The starting design is a 63-residue minibinder that lays its first helix against a thioesterase domain-containing protein from Saprospira. All structures and binding effects here, however plausible, come from computation and not from measurement.

Target: MSKEKIAFVKAHEGQHIEGNISGLGAWLNAKILSVNEKTGMLQLEFEVRPDMLNPMSSLHGGAISAILDESMGMQLFVLSEDRAYYATSLQLDFVRAAFEGQKVIAQPELIRIGKRSANMRCLLLDQEGKVLAHGSSNYLQIPSS

Starting design: SKVTFLYLFVKQFRGIRIDIERVKRVLRRLFKGEELEEILRKVEAAGDNEELVEVLKRVREKE

Folding the sequences together gives this model.
């Protein structure tokens, strides 16, 4: 667990993440809602924007997928030392619709982190705490020279 | 420091090739003018990720 990363995230509570080199991640525009300084567990907030809607004017399943993937990846980044991982799976269930203008809160959680692999899960909630979606991912460590 | 997140993120990719243009895109959002141009020149001169991490570390230290 990286104290430097946790301290950085804590100092930026209430702010959007600006250093995201992923175009998709930057487009999602995550806001750091909170970090637990003891555990490093994050809450990330996303706004449902018009360009995230499906034809029925609810939050697109693809956007939900991107939100969950970004949130779990960010959580893994905060908790890992100097190791990079790549996702090998993404599984999710859509539970409840969300609509334009709503704020949705991702709560990623570490299942396990090791040298060679990691496992993550994530809930997506509305501001009332109702579950909108949930998912999980498995990761493998990217070998370095 | 405003470059800290970028530095910490790139540092985890030591020995792994990443797309330097994505790093430059973030730097253009964080810096302006002559400071930006100096940083970009150093980033472009980095031959591998190890050198890139060192460039970003020094940028962070100057902040």

On that helix, Phe5 sits among target Phe8, Ile17, Gly19, Asn20, Met74 and Phe77. Binder Leu8, Phe9 and Gln12 also meet target Phe77, while binder Phe13 and Ile16 reach Ala84, Ile142 and Ser144 in the target's loops. Salt bridges join binder Lys11 to target Asp82 and binder Arg60 to target Glu4. This is the first working design, and each variant is built from and compared with the working design of the moment.

Leu6Gln + Arg29Val: a much worse binder, by prediction. Binder Leu6 only grazes target Gly19 and Ile21, and Arg29, on helix 2, only grazes target Glu18. The variant has no reliable pose, a loss these faint contacts do not explain.

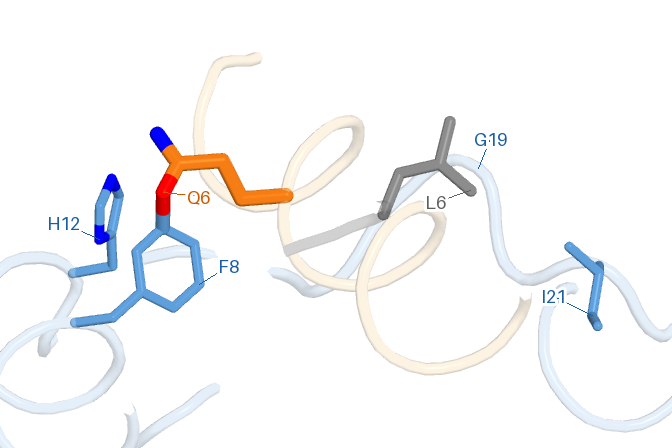
Leu6Gln beside target Phe8, His12, Gly19 and Ile21, with the old side chain gray, the new one orange and target residues blue. The close-ups each come from a single predicted structure, whose polar contacts are dashed; a bond that most other predictions lack is treated as absent in the text.

The Phe5Ala + Leu8Gly substitutions severely compromise predicted affinity. They remove the ring nestled against target Phe8, Met74 and Phe77 and the leucine lying on target Glu4, Lys5 and Phe77. No convincing pose remains, probably because so much nonpolar surface is gone, though glycine may also loosen the helix.

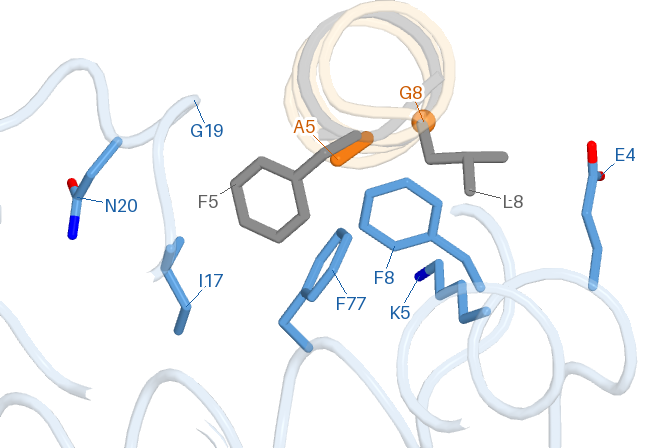
Phe5Ala + Leu8Gly laid onto the earlier pose, near target Lys5, Phe8, Ile17 and Phe77.

Relative to the working design, Leu8Lys + Gln12Glu greatly weakens the modelled association. Both original side chains rest on target Phe77, and the variant cannot be placed with confidence. Charges may be poorly tolerated beside that ring, but either substitution could be responsible.

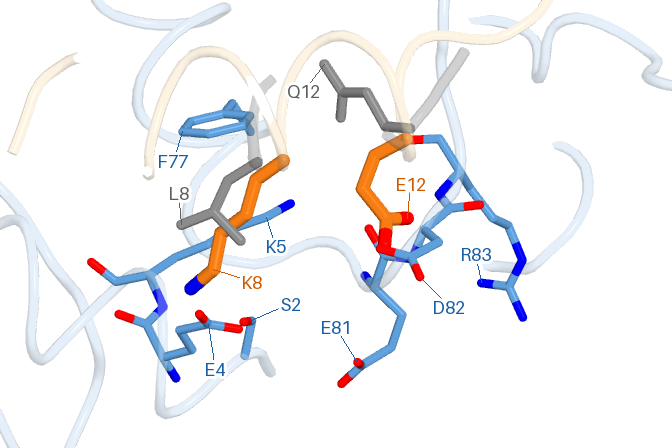
Leu8Lys + Gln12Glu laid onto the earlier pose, near target Glu4, Lys5, Phe77 and Arg83.

The Leu8Asn + Leu30Met variant is predicted to bind less strongly than the working design. Its pose is uncertain. Binder Leu30 merely brushes target Glu18, so suspicion falls on the small, polar asparagine, a poor stand-in for leucine against target Phe77.

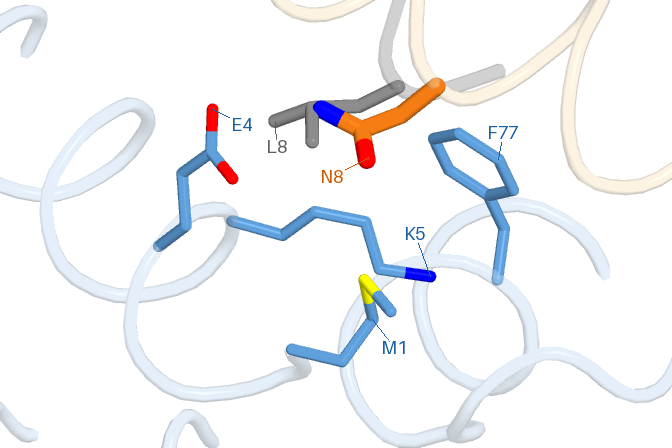
Leu8Asn near target Met1, Glu4, Lys5 and Phe77.

If the binder carries Lys11Gly + Arg60Gln, it is expected to bind far less strongly. Neither replacement can form the original salt bridge, with target Asp82 and Glu4 respectively, and the model settles on no clear arrangement.

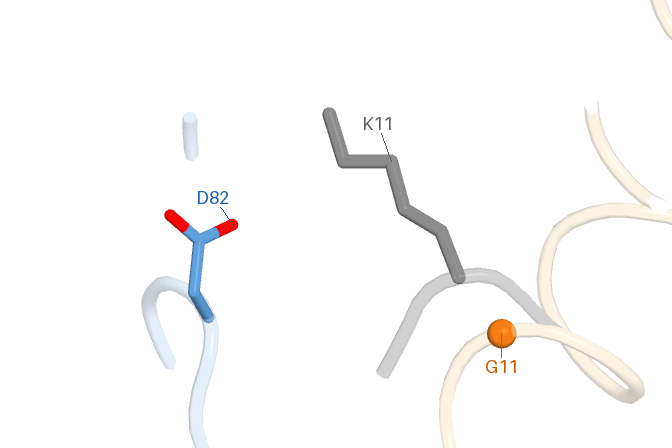
Lys11Gly near target Asp82.

Leu8Arg + Lys11Tyr: predicted to be a much poorer binder. A charge again replaces the leucine beside target Phe77, while tyrosine gives up the ionic pairing with target Asp82. With no dependable pose, the two effects cannot be separated.

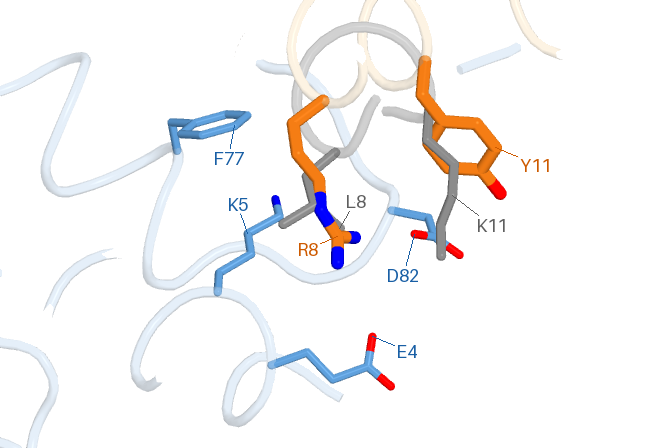
Leu8Arg + Lys11Tyr near target Glu4, Lys5, Phe77 and Asp82.

The Lys11Gly substitution alone compromises computed affinity. The pose is again unresolved, which could reflect the missing bridge to target Asp82 or a flexible glycine within the binding helix. The drop is smaller than with Arg60Gln added, suggesting that binder Arg60 contributes too.

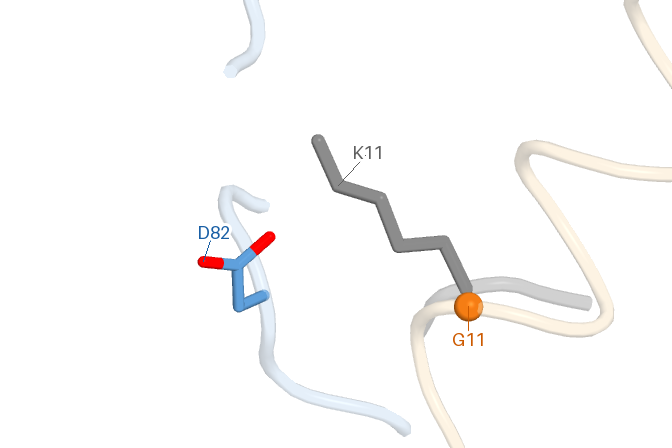
Lys11Gly as a single substitution, beside target Asp82.

Against the working design, Gln12Arg + Ile16Ala weakens the predicted association. Arginine brings a positive charge where glutamine touches target Phe77 and Arg83, and alanine shortens the side chain lying on target Ile142 and Ser144. Either could explain why no trustworthy pose emerges.

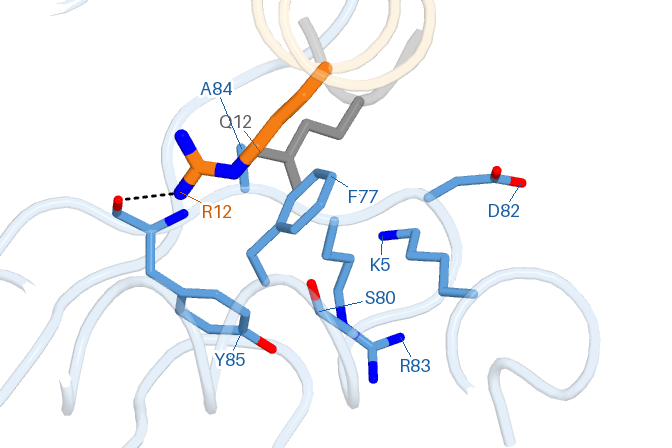
Gln12Arg among target Lys5, Phe77, Ser80, Asp82 and Arg83.

The Leu8Met + Phe9Leu variant binds about as strongly as the working design in the model. Binder Met8 keeps target Glu4 and Lys5 and trades Phe77 for Phe8, while binder Leu9 retains target Ile21 and Phe77. These nonpolar swaps seem tolerated, even though binder Lys11 loses its bridge to target Asp82. The starting design stays in place.

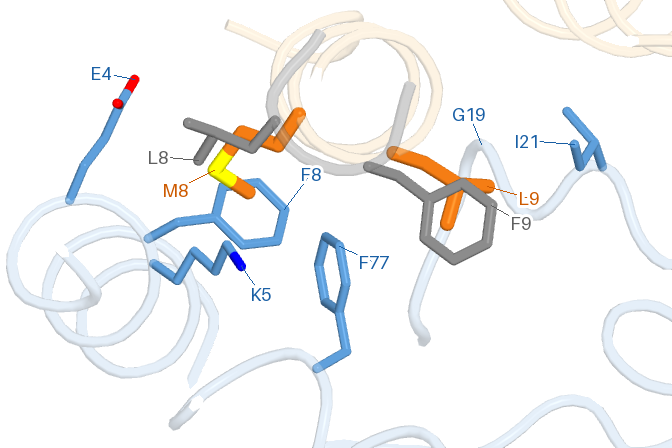
Leu8Met + Phe9Leu near target Glu4, Lys5, Phe8, Ile21 and Phe77.

With Phe5Tyr + Ile16Tyr, the binder is expected to bind more strongly. Binder Tyr16 keeps target Ile142 and Ser144, adds Ala84 and Pro143, and hydrogen-bonds to the Ile142 backbone. Binder Tyr5 loses target Gly19 and Met74, so position 16 is the likelier source of the gain, though it is not tested alone. Nearby, binder Gly15 forms a backbone hydrogen bond with target Ser145, and Arg14 takes over from Lys11 in pairing with target Asp82. This becomes the working design.

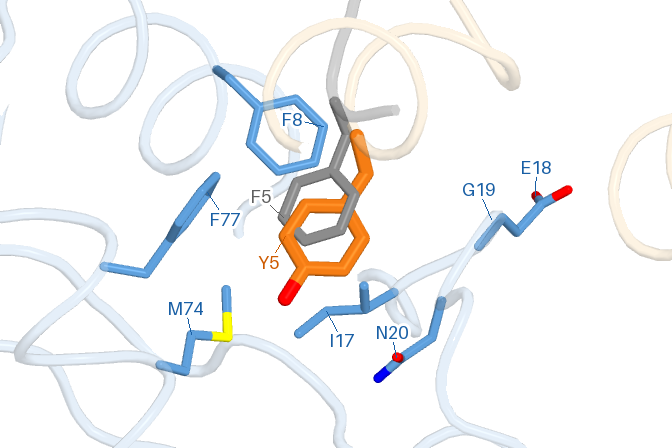
Phe5Tyr among target Phe8, Ile17, Gly19, Asn20, Met74 and Phe77.

Phe9Gln: a better binder, according to the prediction. The phenylalanine at this stage touches only target Ile21. Glutamine keeps that contact, reaches target Phe77 and hydrogen-bonds to the backbone of target Gly19 and Ile21. Its amide probably satisfies exposed loop backbone in a way that a phenyl ring cannot. The gain comes despite loss of the bridge from binder Arg14 to target Asp82, and Gln9 is kept.

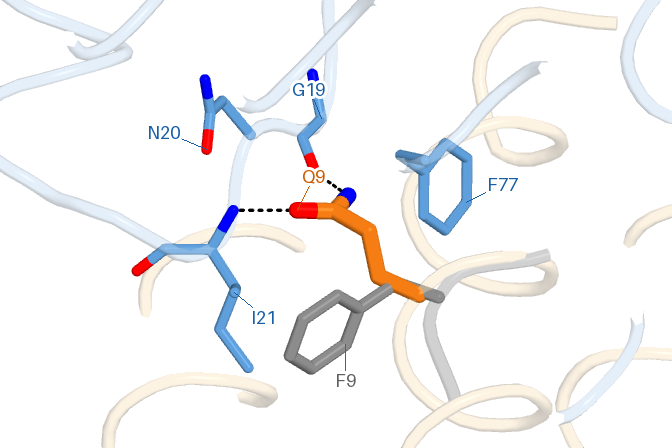
Phe9Gln beside target Gly19, Asn20, Ile21 and Phe77.

The Gln12His + Val26Ala substitutions boost modelled affinity. Like glutamine, binder His12 touches target Phe77 and hydrogen-bonds to Lys5 and the Arg83 backbone. It gives up a bond to target Ser80, gains one to the Glu81 backbone, and lies against Asp82 and Ala84. On helix 2, the smaller Ala26 largely withdraws from target Gly19 and Ile21, perhaps making room for binder Leu6, which now rests on Ile21. Binder Tyr16 also gains a bond to the backbone of target Ala84. Both substitutions are carried forward, with their shares unknown.

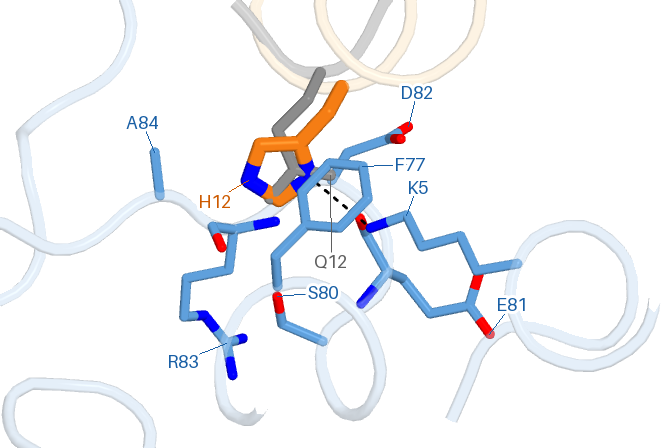
Gln12His among target Lys5, Phe77, Ser80, Glu81, Asp82, Arg83 and Ala84.

Compared with the working design, Tyr5Phe + Arg22Gln strengthens the computed association. The restored Phe5 keeps the tyrosine's contacts and adds target Gly19, while binder Gln22 sits on target Ile21 as arginine did. The largely nonpolar pocket may have no use for a hydroxyl, but the contacts change too little to assign credit. The working design takes both substitutions.

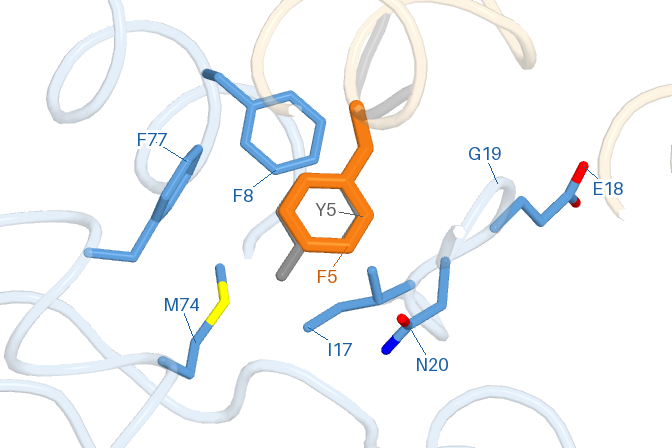
Tyr5Phe among target Phe8, Ile17, Glu18, Gly19, Met74 and Phe77.

The Tyr16Asn + Arg29Val variant is predicted to bind far less strongly than the working design. Asparagine replaces the tyrosine's broad packing and its bonds to target Ala84 and Ile142 with just a hydrogen bond to the Pro143 backbone. Binder Arg29, by now bonded to the backbone of target Asn20 and touching target Ala26, becomes a valine with no lasting contact. Both losses plausibly matter.

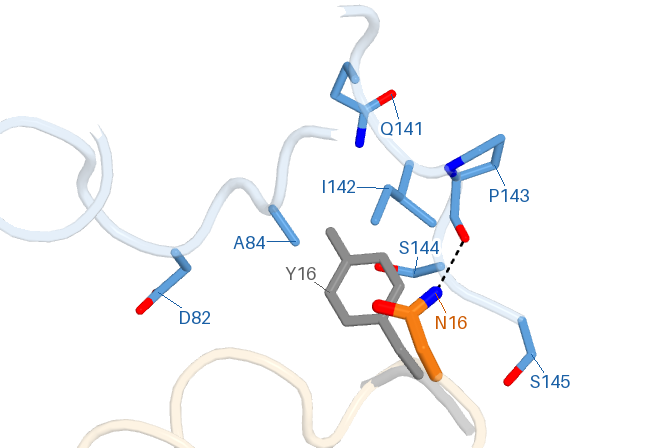
Tyr16Asn near target Ala84, Ile142, Pro143 and Ser144.

Given Gln9Leu + Arg14Ile, the binder is expected to bind less strongly. Leucine preserves packing on target Asn20, Ile21 and Phe77 but cannot hydrogen-bond to the loop backbone. Neither residue at binder position 14 holds a steady contact, which points to the missing amide. Binder Tyr16 also loses its bond to target Ala84.

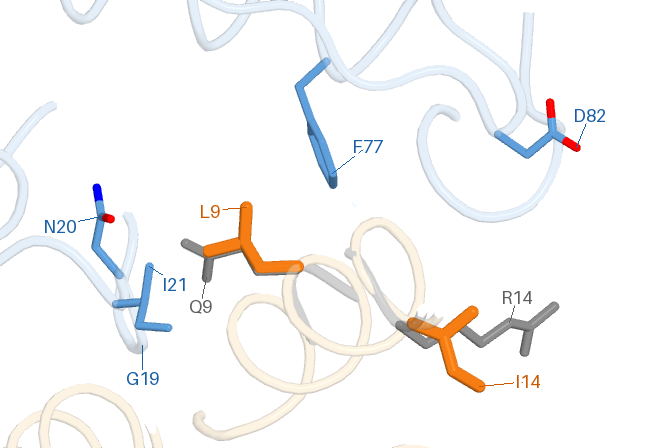
Gln9Leu + Arg14Ile near target Gly19, Asn20, Ile21, Phe77 and Asp82.

Gln9Met + Gly15Asp: a much worse binder in the model. Methionine stays on target Ile21 and Phe77 but forfeits the backbone hydrogen bonds. In the binder's loop, Asp15 only skims target Ser144, whereas glycine bonded to Ser145, and Tyr16 again loses its bond to target Ala84. The loop may need a conformation that glycine adopts more easily.

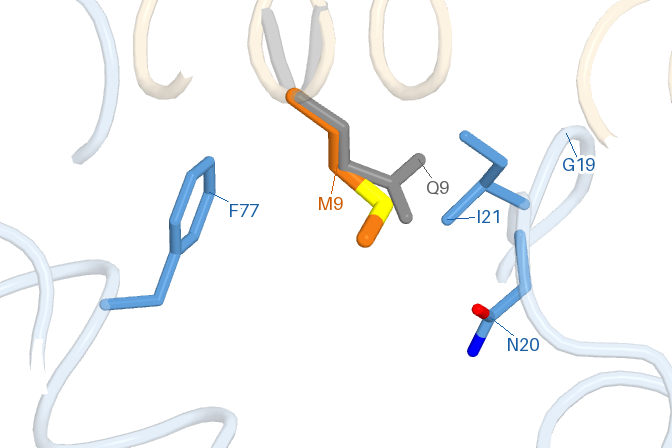
Gln9Met beside target Gly19, Asn20, Ile21 and Phe77.

The Leu6Arg + Phe13Asn substitutions sharply compromise predicted affinity. Binder Leu6 lies on target Gly19 and Ile21, with a backbone hydrogen bond to Gly19, and binder Phe13 covers target Ala84. Polar replacements probably suit these nonpolar contacts badly, and no credible pose is found.

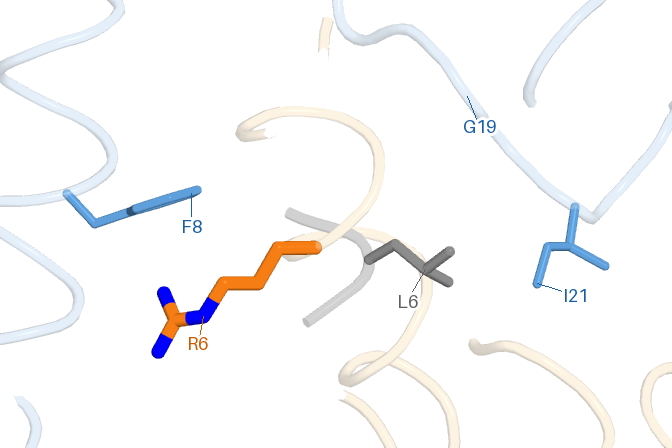
Leu6Arg near target Phe8, Gly19 and Ile21.

The best design overall is the one reached with Tyr5Phe + Arg22Gln. It differs from the start by Phe9Gln + Gln12His + Ile16Tyr + Arg22Gln + Val26Ala, has a confidently modelled interface and is predicted to bind far better.

Final design: SKVTFLYLQVKHFRGYRIDIEQVKRALRRLFKGEELEEILRKVEAAGDNEELVEVLKRVREKE

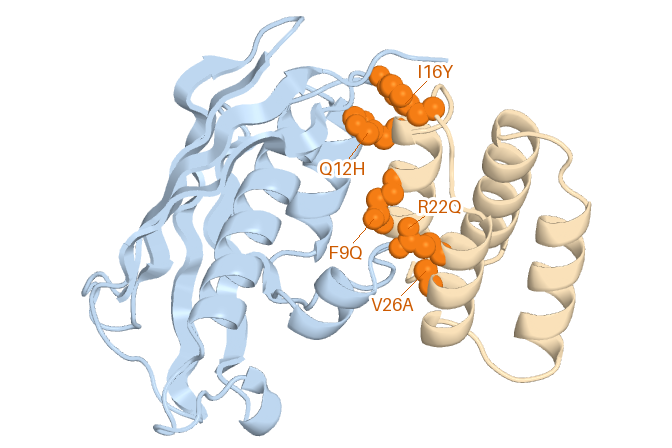
The final complex, with the target pale blue, the binder pale orange and side chains that differ from the start as orange spheres.

The predictions favor a binder whose first helix combines nonpolar packing with hydrogen bonds to the target's loop backbone. Binder position 5 suits an aromatic ring against target Phe8, Ile17, Met74 and Phe77, with nonpolar support from positions 6, 8 and 13. Position 9 has the clearest preference, a glutamine that bonds to the backbone of target Gly19 and Ile21. On evidence from paired substitutions, position 12 favors histidine beside the target's Glu81 to Arg83 loop, position 15 glycine, and position 16 a tyrosine spanning target Ala84 and Ile142 to Ser144.

Binder Arg29, which reaches target Asn20, seems worth keeping, as do Lys11 and Arg60, which both end up paired with target Glu4. A salt bridge to target Asp82 appears dispensable. The predictions disfavor glycine within helix 1 and, always in combination with another change, polar or charged residues at 6, 8 and 13, a charge at 12, and small side chains at 5 and 16.